Minibinder variants against a Herpetosiphon MerR family regulator

The target is a MerR family transcriptional regulator from Herpetosiphon, and the sequence used here may represent one domain of it. Its binding site is a long, mostly helical surface where aromatic and aliphatic side chains lie among polar and charged ones.

Target sequence: MQIGQVARRCGVSVQTVRLYERMGLIETAQRRESGYRDYSNTVVARILAIKQGQALGFSLREMGMFLQLSPQNTEQALIQQFVEQKVQQIDQTVQQFQRLRQALHEFAARSADDLRECPVIYALAEMACAQGVSDA

Starting design, a 76-residue minibinder: SRPELKRLLDQVQENFDAAQAKLREIRALLRQPPGGPGERAKRARIIQLLIEIFANLVRVLELFRQFGEVAEAMAQ

The binder has two helices joined by a loop. Helix 1 runs along the target from V83 to A108, and the loop lies near target Q76. Helix 2 covers hydrophobic target residues that include L56, F66, F97 and L104.

Every structure and change in binding described here is a computational prediction, with no measurement behind it. Each trial edits the parent, meaning the best design so far, and its edits are dropped unless the variant becomes the new parent.

Trial 1 makes V60→H and F64→L in helix 2. In this variant, predicted recognition of the target is far poorer than in the parent. In the parent, V60 rests against target F97, and F64 reaches among target F97, L100, R101, L104, V120 and L124. The variant cannot be placed reliably on the target. A polar histidine and the loss of a large ring could each spoil this hydrophobic patch, and the trial does not separate them.

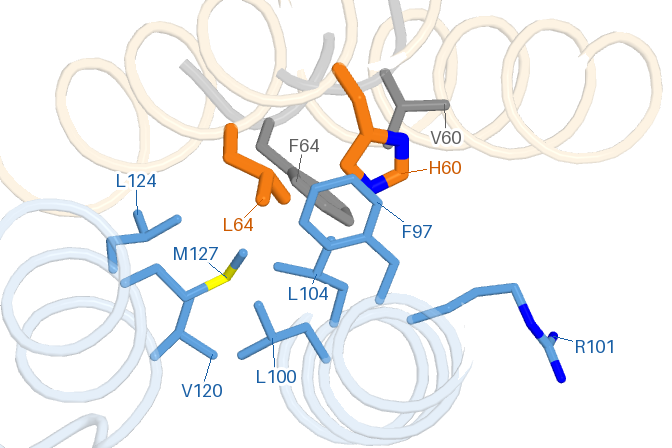
Binder edits F64→L and V60→H, with old side chains in gray, new ones in orange, and target residues including F97, L100 and L104 in blue. In every panel, a dashed line is a polar contact in that particular model; the description keeps to bonds found in a majority of the models.

Trial 2 pairs F16→I in helix 1 with I46→M in helix 2; predicted binding is roughly preserved. Isoleucine keeps the phenylalanine's contacts with target F97 and Q98 but gives up R101, which suggests that an aromatic ring is not required here. Methionine, like the isoleucine it replaces, only grazes target V83.

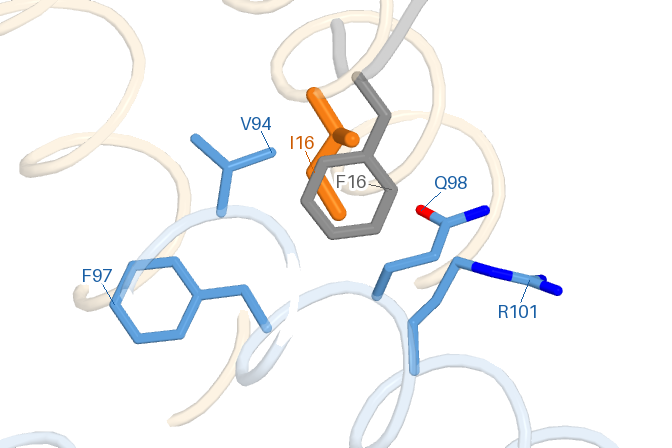
Binder edit F16→I beside target V94, F97, Q98 and R101.

Trial 3 makes R2→F and V12→L in helix 1. The predicted result is probably no real difference in affinity. Binder R2 hydrogen bonds to the backbone of target A108 and R110, whereas phenylalanine lies against A108 and L115, so nonpolar contact may make up for the lost bonds. At binder position 12, leucine meets target R101 just as valine does.

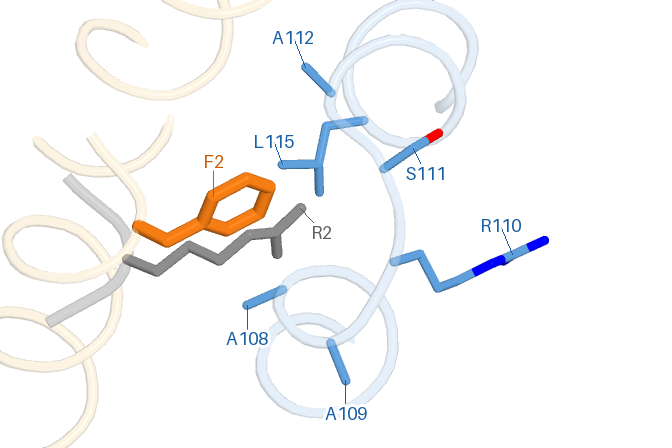
Binder edit R2→F with target A108 through A112 and L115.

Trial 4 combines L9→N in helix 1 with L61→F in helix 2. It would seem that these edits leave computed affinity much lower. The parent's L9 sits against target L104 and H105, and its L61 against target F97. No dependable bound structure emerges for the variant. Asparagine may be too polar for the first spot, or phenylalanine too bulky for the second.

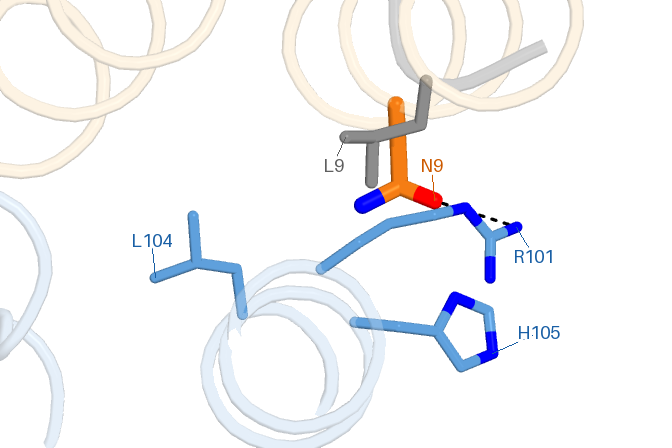
Binder edit L9→N near target R101, L104 and H105.

Trial 5 makes F16→I again, now with L50→F in helix 2. If tested, this variant is expected to come out ahead of the parent. Binder I16 again touches target F97 and Q98. Where L50 reaches only target F66, the new ring also meets V83, V87 and I90, plausibly filling a hydrophobic space between target helices. Elsewhere, binder Q13 gains a hydrogen bond to target Q98, and binder L23 gains contact with target V87 and D91. The level result in trial 2 makes L50→F the likelier contributor, though neither edit is tried alone. Both are carried forward in the new parent.

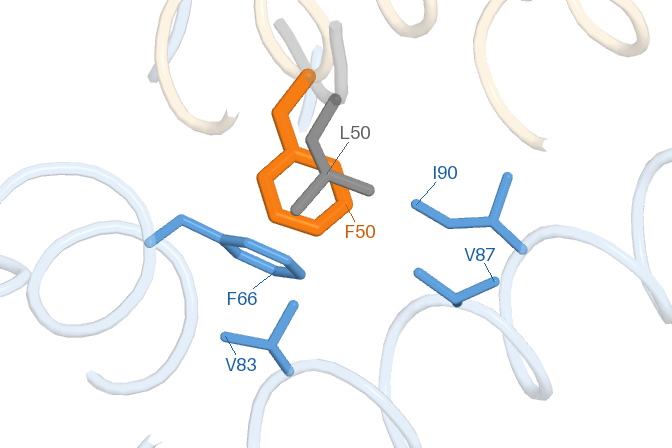
Binder edit L50→F among target F66, V83, V87 and I90.

Trial 6 makes P34→V in the loop and E39→R early in helix 2. In this variant, modelled recognition of the target is about equal to the parent's. Valine takes over proline's contact with target Q76, while arginine skims Q76 as lightly as glutamate does. Reversing the charge may matter little at a position so loosely engaged.

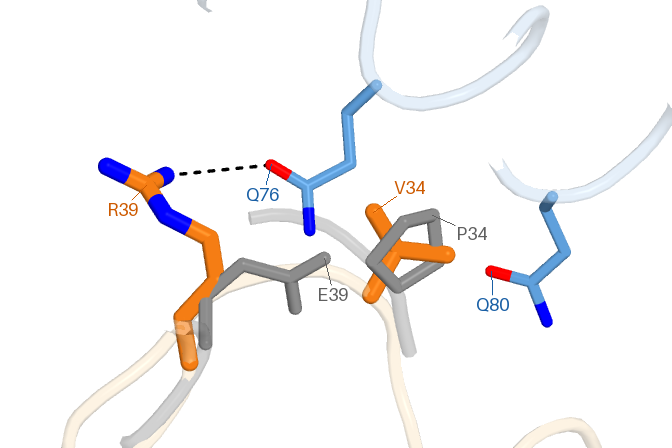
Binder edits P34→V and E39→R near target Q76 and Q80.

Trial 7 pairs I16→P with F50→V; predicted binding is sharply diminished. The parent uses I16 against target F97 and Q98, and F50 against target F66, V83, V87 and I90. The variant has no trustworthy placement, so its contacts are unknown. Proline lacks the backbone NH that a helix relies on and may distort helix 1, while valine is probably too short to span the space the ring occupies.

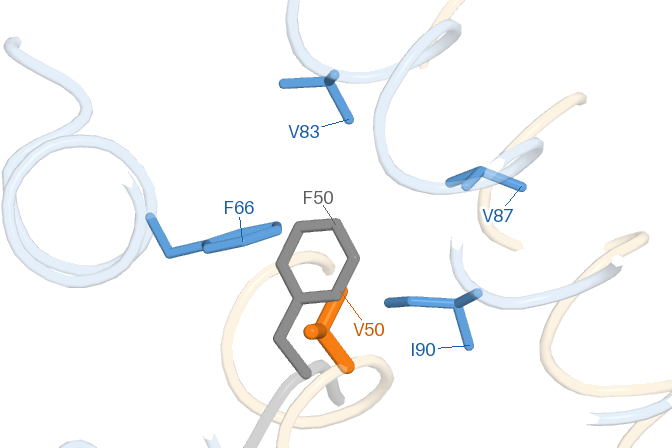
Binder edit F50→V, with the variant laid onto the parent's pose, beside target F66, V83, V87 and I90.

Trial 8 makes L23→V in helix 1 and P34→H in the loop. The prediction reads as probably no real change in affinity. Leucine lies against target V87, I90 and D91, which the shorter valine hardly reaches, and histidine keeps the loop's contact with target Q76. Binder F50 picks up target K86, and binder I53 replaces F54 against target I90. Such adjustments may offset the looser fit at position 23.

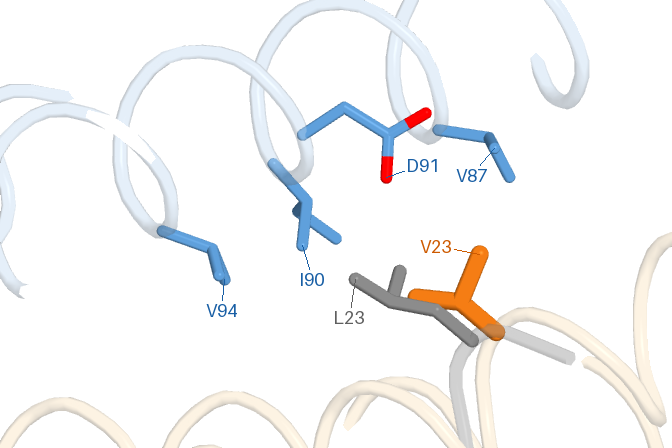
Binder edit L23→V facing target V87, I90, D91 and V94.

Trial 9 makes E39→H and R43→V in helix 2. In a test, the variant is predicted to finish about level with the parent. Histidine turns a marginal contact with target Q76 into a closer one with a hydrogen bond. Valine keeps arginine's contact with target P71 but loses L69 and S70, including a hydrogen bond to the S70 backbone. The gain and loss may cancel, or both may be small.

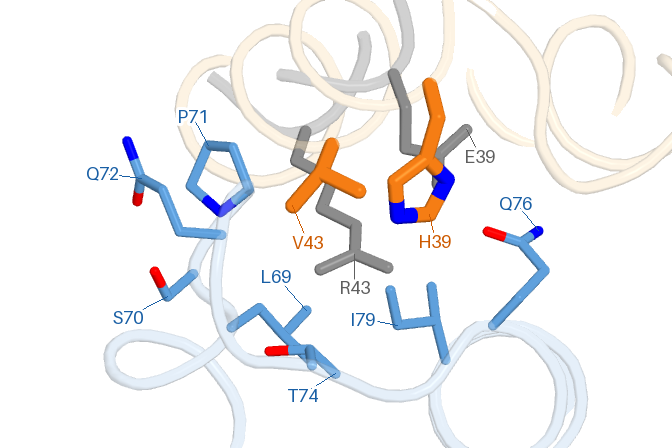
Binder edits R43→V and E39→H with target L69, S70, P71 and Q76.

Trial 10 makes F54→W and L57→F in the middle of helix 2. These edits seem to leave predicted affinity about where it is in the parent. Binder F54 touches target G53, L56, F58, M63, F66 and I90, and tryptophan retains only L56. At binder position 57, phenylalanine keeps target V94 and F97, loses L56 and adds I90 and T93. This hydrophobic stretch appears to accept more than one arrangement of large side chains.

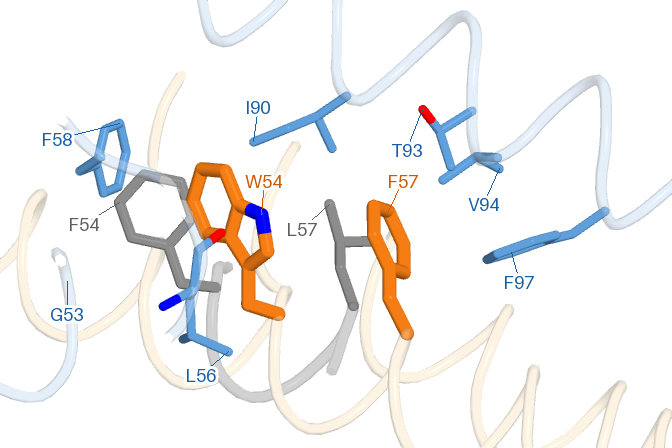
Binder edits F54→W and L57→F with target L56, F58, I90, T93, V94 and F97.

Trial 11 makes E39→Y and R65→M, both in helix 2. Computed recognition of the target is much the same as the parent's. Tyrosine settles against target Q76, which glutamate only brushes. Methionine meets target I121 and L124, where arginine scarcely reaches L124. A nonpolar side chain suits those neighbours, so the contacts do not explain the lack of a gain.

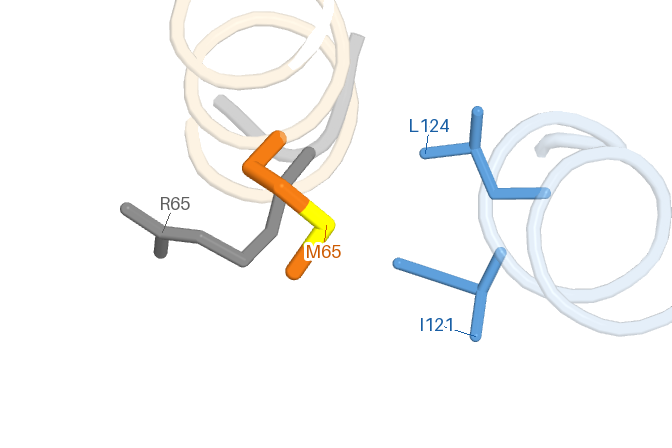
Binder edit R65→M beside target I121 and L124.

Trial 12 pairs R43→W with I51→L in helix 2; modelled binding is essentially preserved. Tryptophan leaves arginine's partners, target L69, S70 and P71, for the hydrophobic I79 and V83. Leucine keeps isoleucine's contact with target A49 but loses L67. Some contacts in and near the binder's loop also go, so the new packing may simply replace the old.

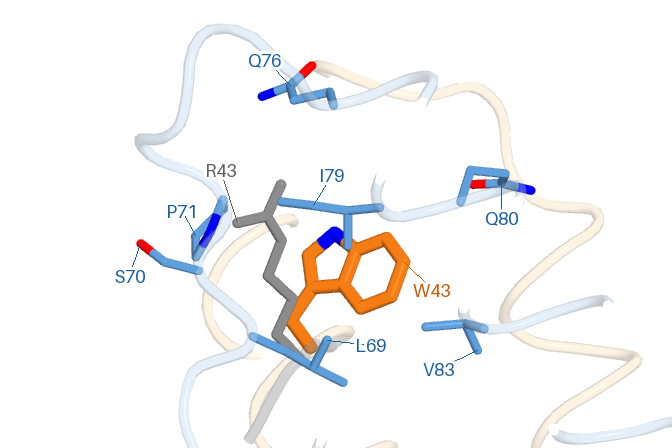
Binder edit R43→W with target L69, S70, P71, I79 and V83.

Trial 13 makes I47→V and F54→W in helix 2. There is probably no real difference in predicted affinity. The smaller valine holds on to target L69 and releases L67. Tryptophan this time keeps target G53, L56, M63 and F66, losing F58 and I90. Together with trial 10, this suggests that position 54 has room for either aromatic side chain.

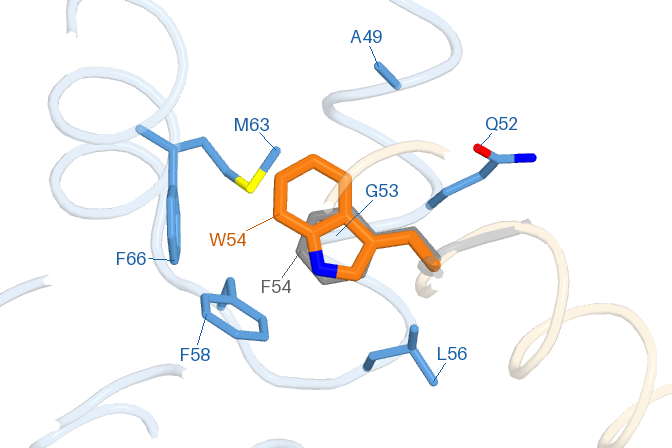
Binder edit F54→W among target G53, L56, F58, M63 and F66.

Trial 14 makes E39→T and L57→M in helix 2. It would seem that they leave modelled affinity about unchanged. Threonine is as loosely engaged with target Q76 as glutamate is. The flexible methionine keeps leucine's contacts with target L56, V94 and F97 and extends to I90 and T93. As in trial 10, a wider reach from position 57 comes with no clear benefit.

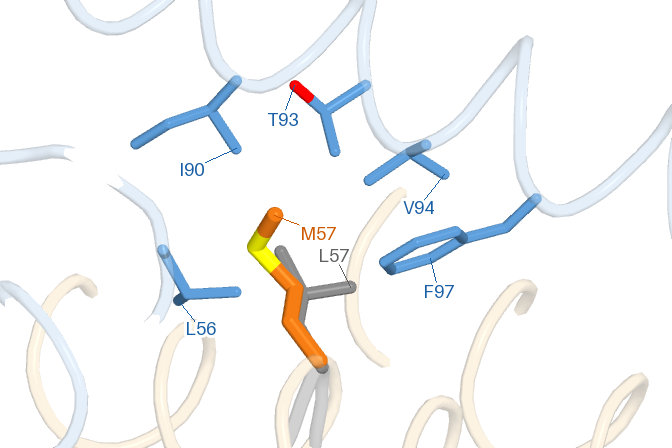
Binder edit L57→M with target L56, I90, T93, V94 and F97.

Trial 15 makes V12→K and I16→K in helix 1. If tested, this variant is expected to fall far behind the parent. The parent's V12 leans on target R101, and its I16 on target F97 and Q98. The variant's position on the target is too uncertain to give contacts. Lysines a helical turn apart may repel each other and target R101, and K16 would bring a charge against the ring of target F97.

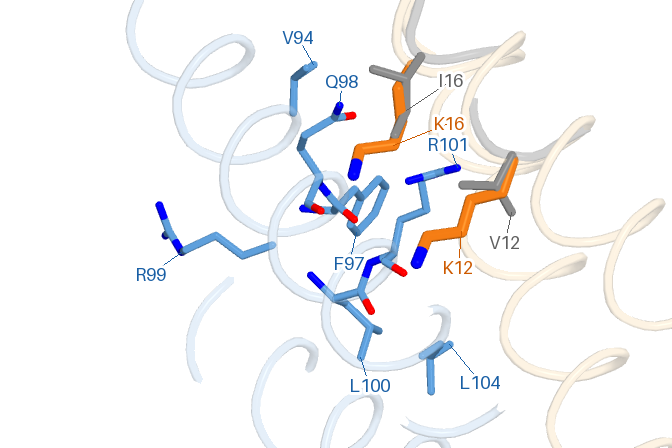
Binder edits I16→K and V12→K, with the variant laid onto the parent's pose, near target F97, Q98 and R101.

Trial 16 makes P34→W in the loop and A71→Y late in helix 2. In this variant, predicted recognition is on a par with the parent's. Tryptophan extends proline's contact with target Q76 to I79 and Q80. Alanine touches only target C118, while tyrosine adds F107, L115 and R116 and hydrogen bonds to the backbone from L115 to C118. The contacts alone do not explain why the larger interface ranks no higher.

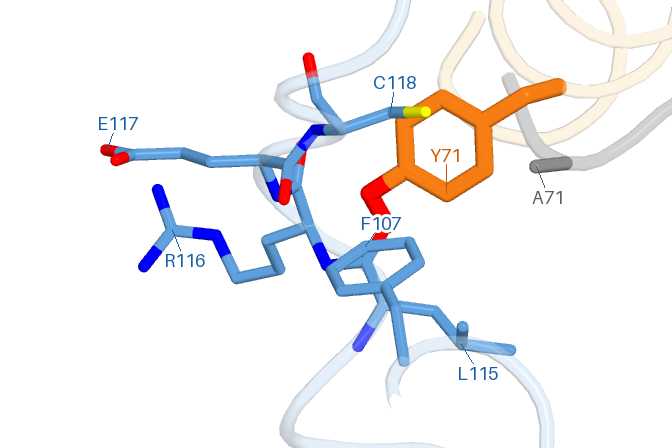
Binder edit A71→Y beside target F107 and L115 through C118.

Trial 17 pairs V12→K in helix 1 with I47→S in helix 2; predicted binding is greatly enhanced. Binder position 12 exchanges contact with target R101 for a salt bridge to D135, the target's acidic last residue. Position 47 exchanges contact with target L67 and L69 for a hydrogen bond to the backbone of F66, a role that suits serine's small hydroxyl side chain. Binder E4 gains target C129 and binder L5 gains target I121 and L124, while some contacts around the binder's loop are lost.

The gain may therefore reflect closer engagement of the target's C-terminal region, but it cannot be assigned to either edit alone. Since V12→K also appears in trial 15, lysine at position 12 is not harmful in itself, and that loss more likely involves I16→K or the two lysines together. V12→K and I47→S are both carried forward.

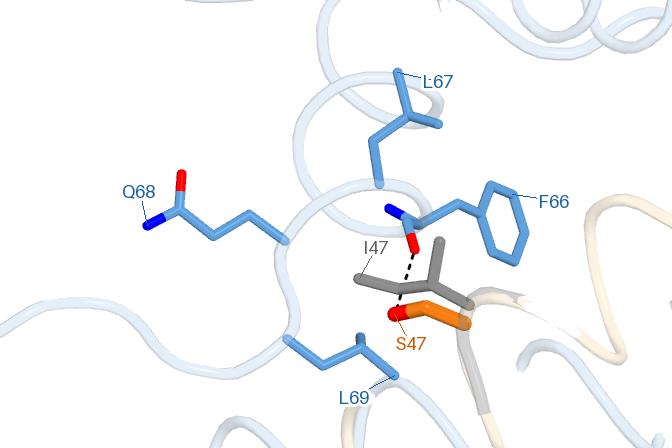
Binder edit I47→S beside target F66, L67, Q68 and L69.

The best design overall is the trial 17 variant, which carries V12→K, F16→I, I47→S and L50→F. It is predicted to bind far better than the starting design, and its interface is modelled with confidence.

Final sequence: SRPELKRLLDQKQENIDAAQAKLREIRALLRQPPGGPGERAKRARISQLFIEIFANLVRVLELFRQFGEVAEAMAQ

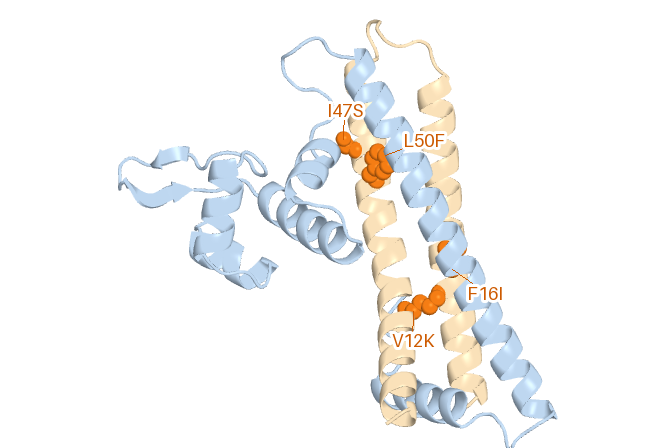
The whole final complex, with the target in pale blue, the binder in pale orange, and binder K12, I16, S47 and F50 as orange spheres.

For this target, the predictions favor a continuous hydrophobic face across both binder helices. Phenylalanine at binder position 50 spans target F66, V83, V87 and I90, and an aromatic side chain at 54 covers the area around target L56. Binder I16, L57, V60, L61 and F64 surround target F97, with leucine, methionine or phenylalanine all acceptable at 57. Binder L9, F64 and F67 cover target L104.

Around that face, the favored design has polar side chains with specific partners. Binder K12 and R59 pair with target D135, binder R27 with target D91, binder Q13 with target Q98 and R101, and binder S47 with the backbone of target F66. Binder positions 34, 39, 43, 65 and 71 tolerate the substitutions tried, but extra contact there brings no clear predicted gain.

The predictions argue against proline or lysine at binder position 16, polar replacements at 9 or 60, smaller side chains at 50 or 64, and a bulkier one at 61. Each of these warnings rests on a pair of edits, so the firmest guidance is to keep the helices intact and the side chains facing target F66, F97 and L104 closely fitted and largely nonpolar.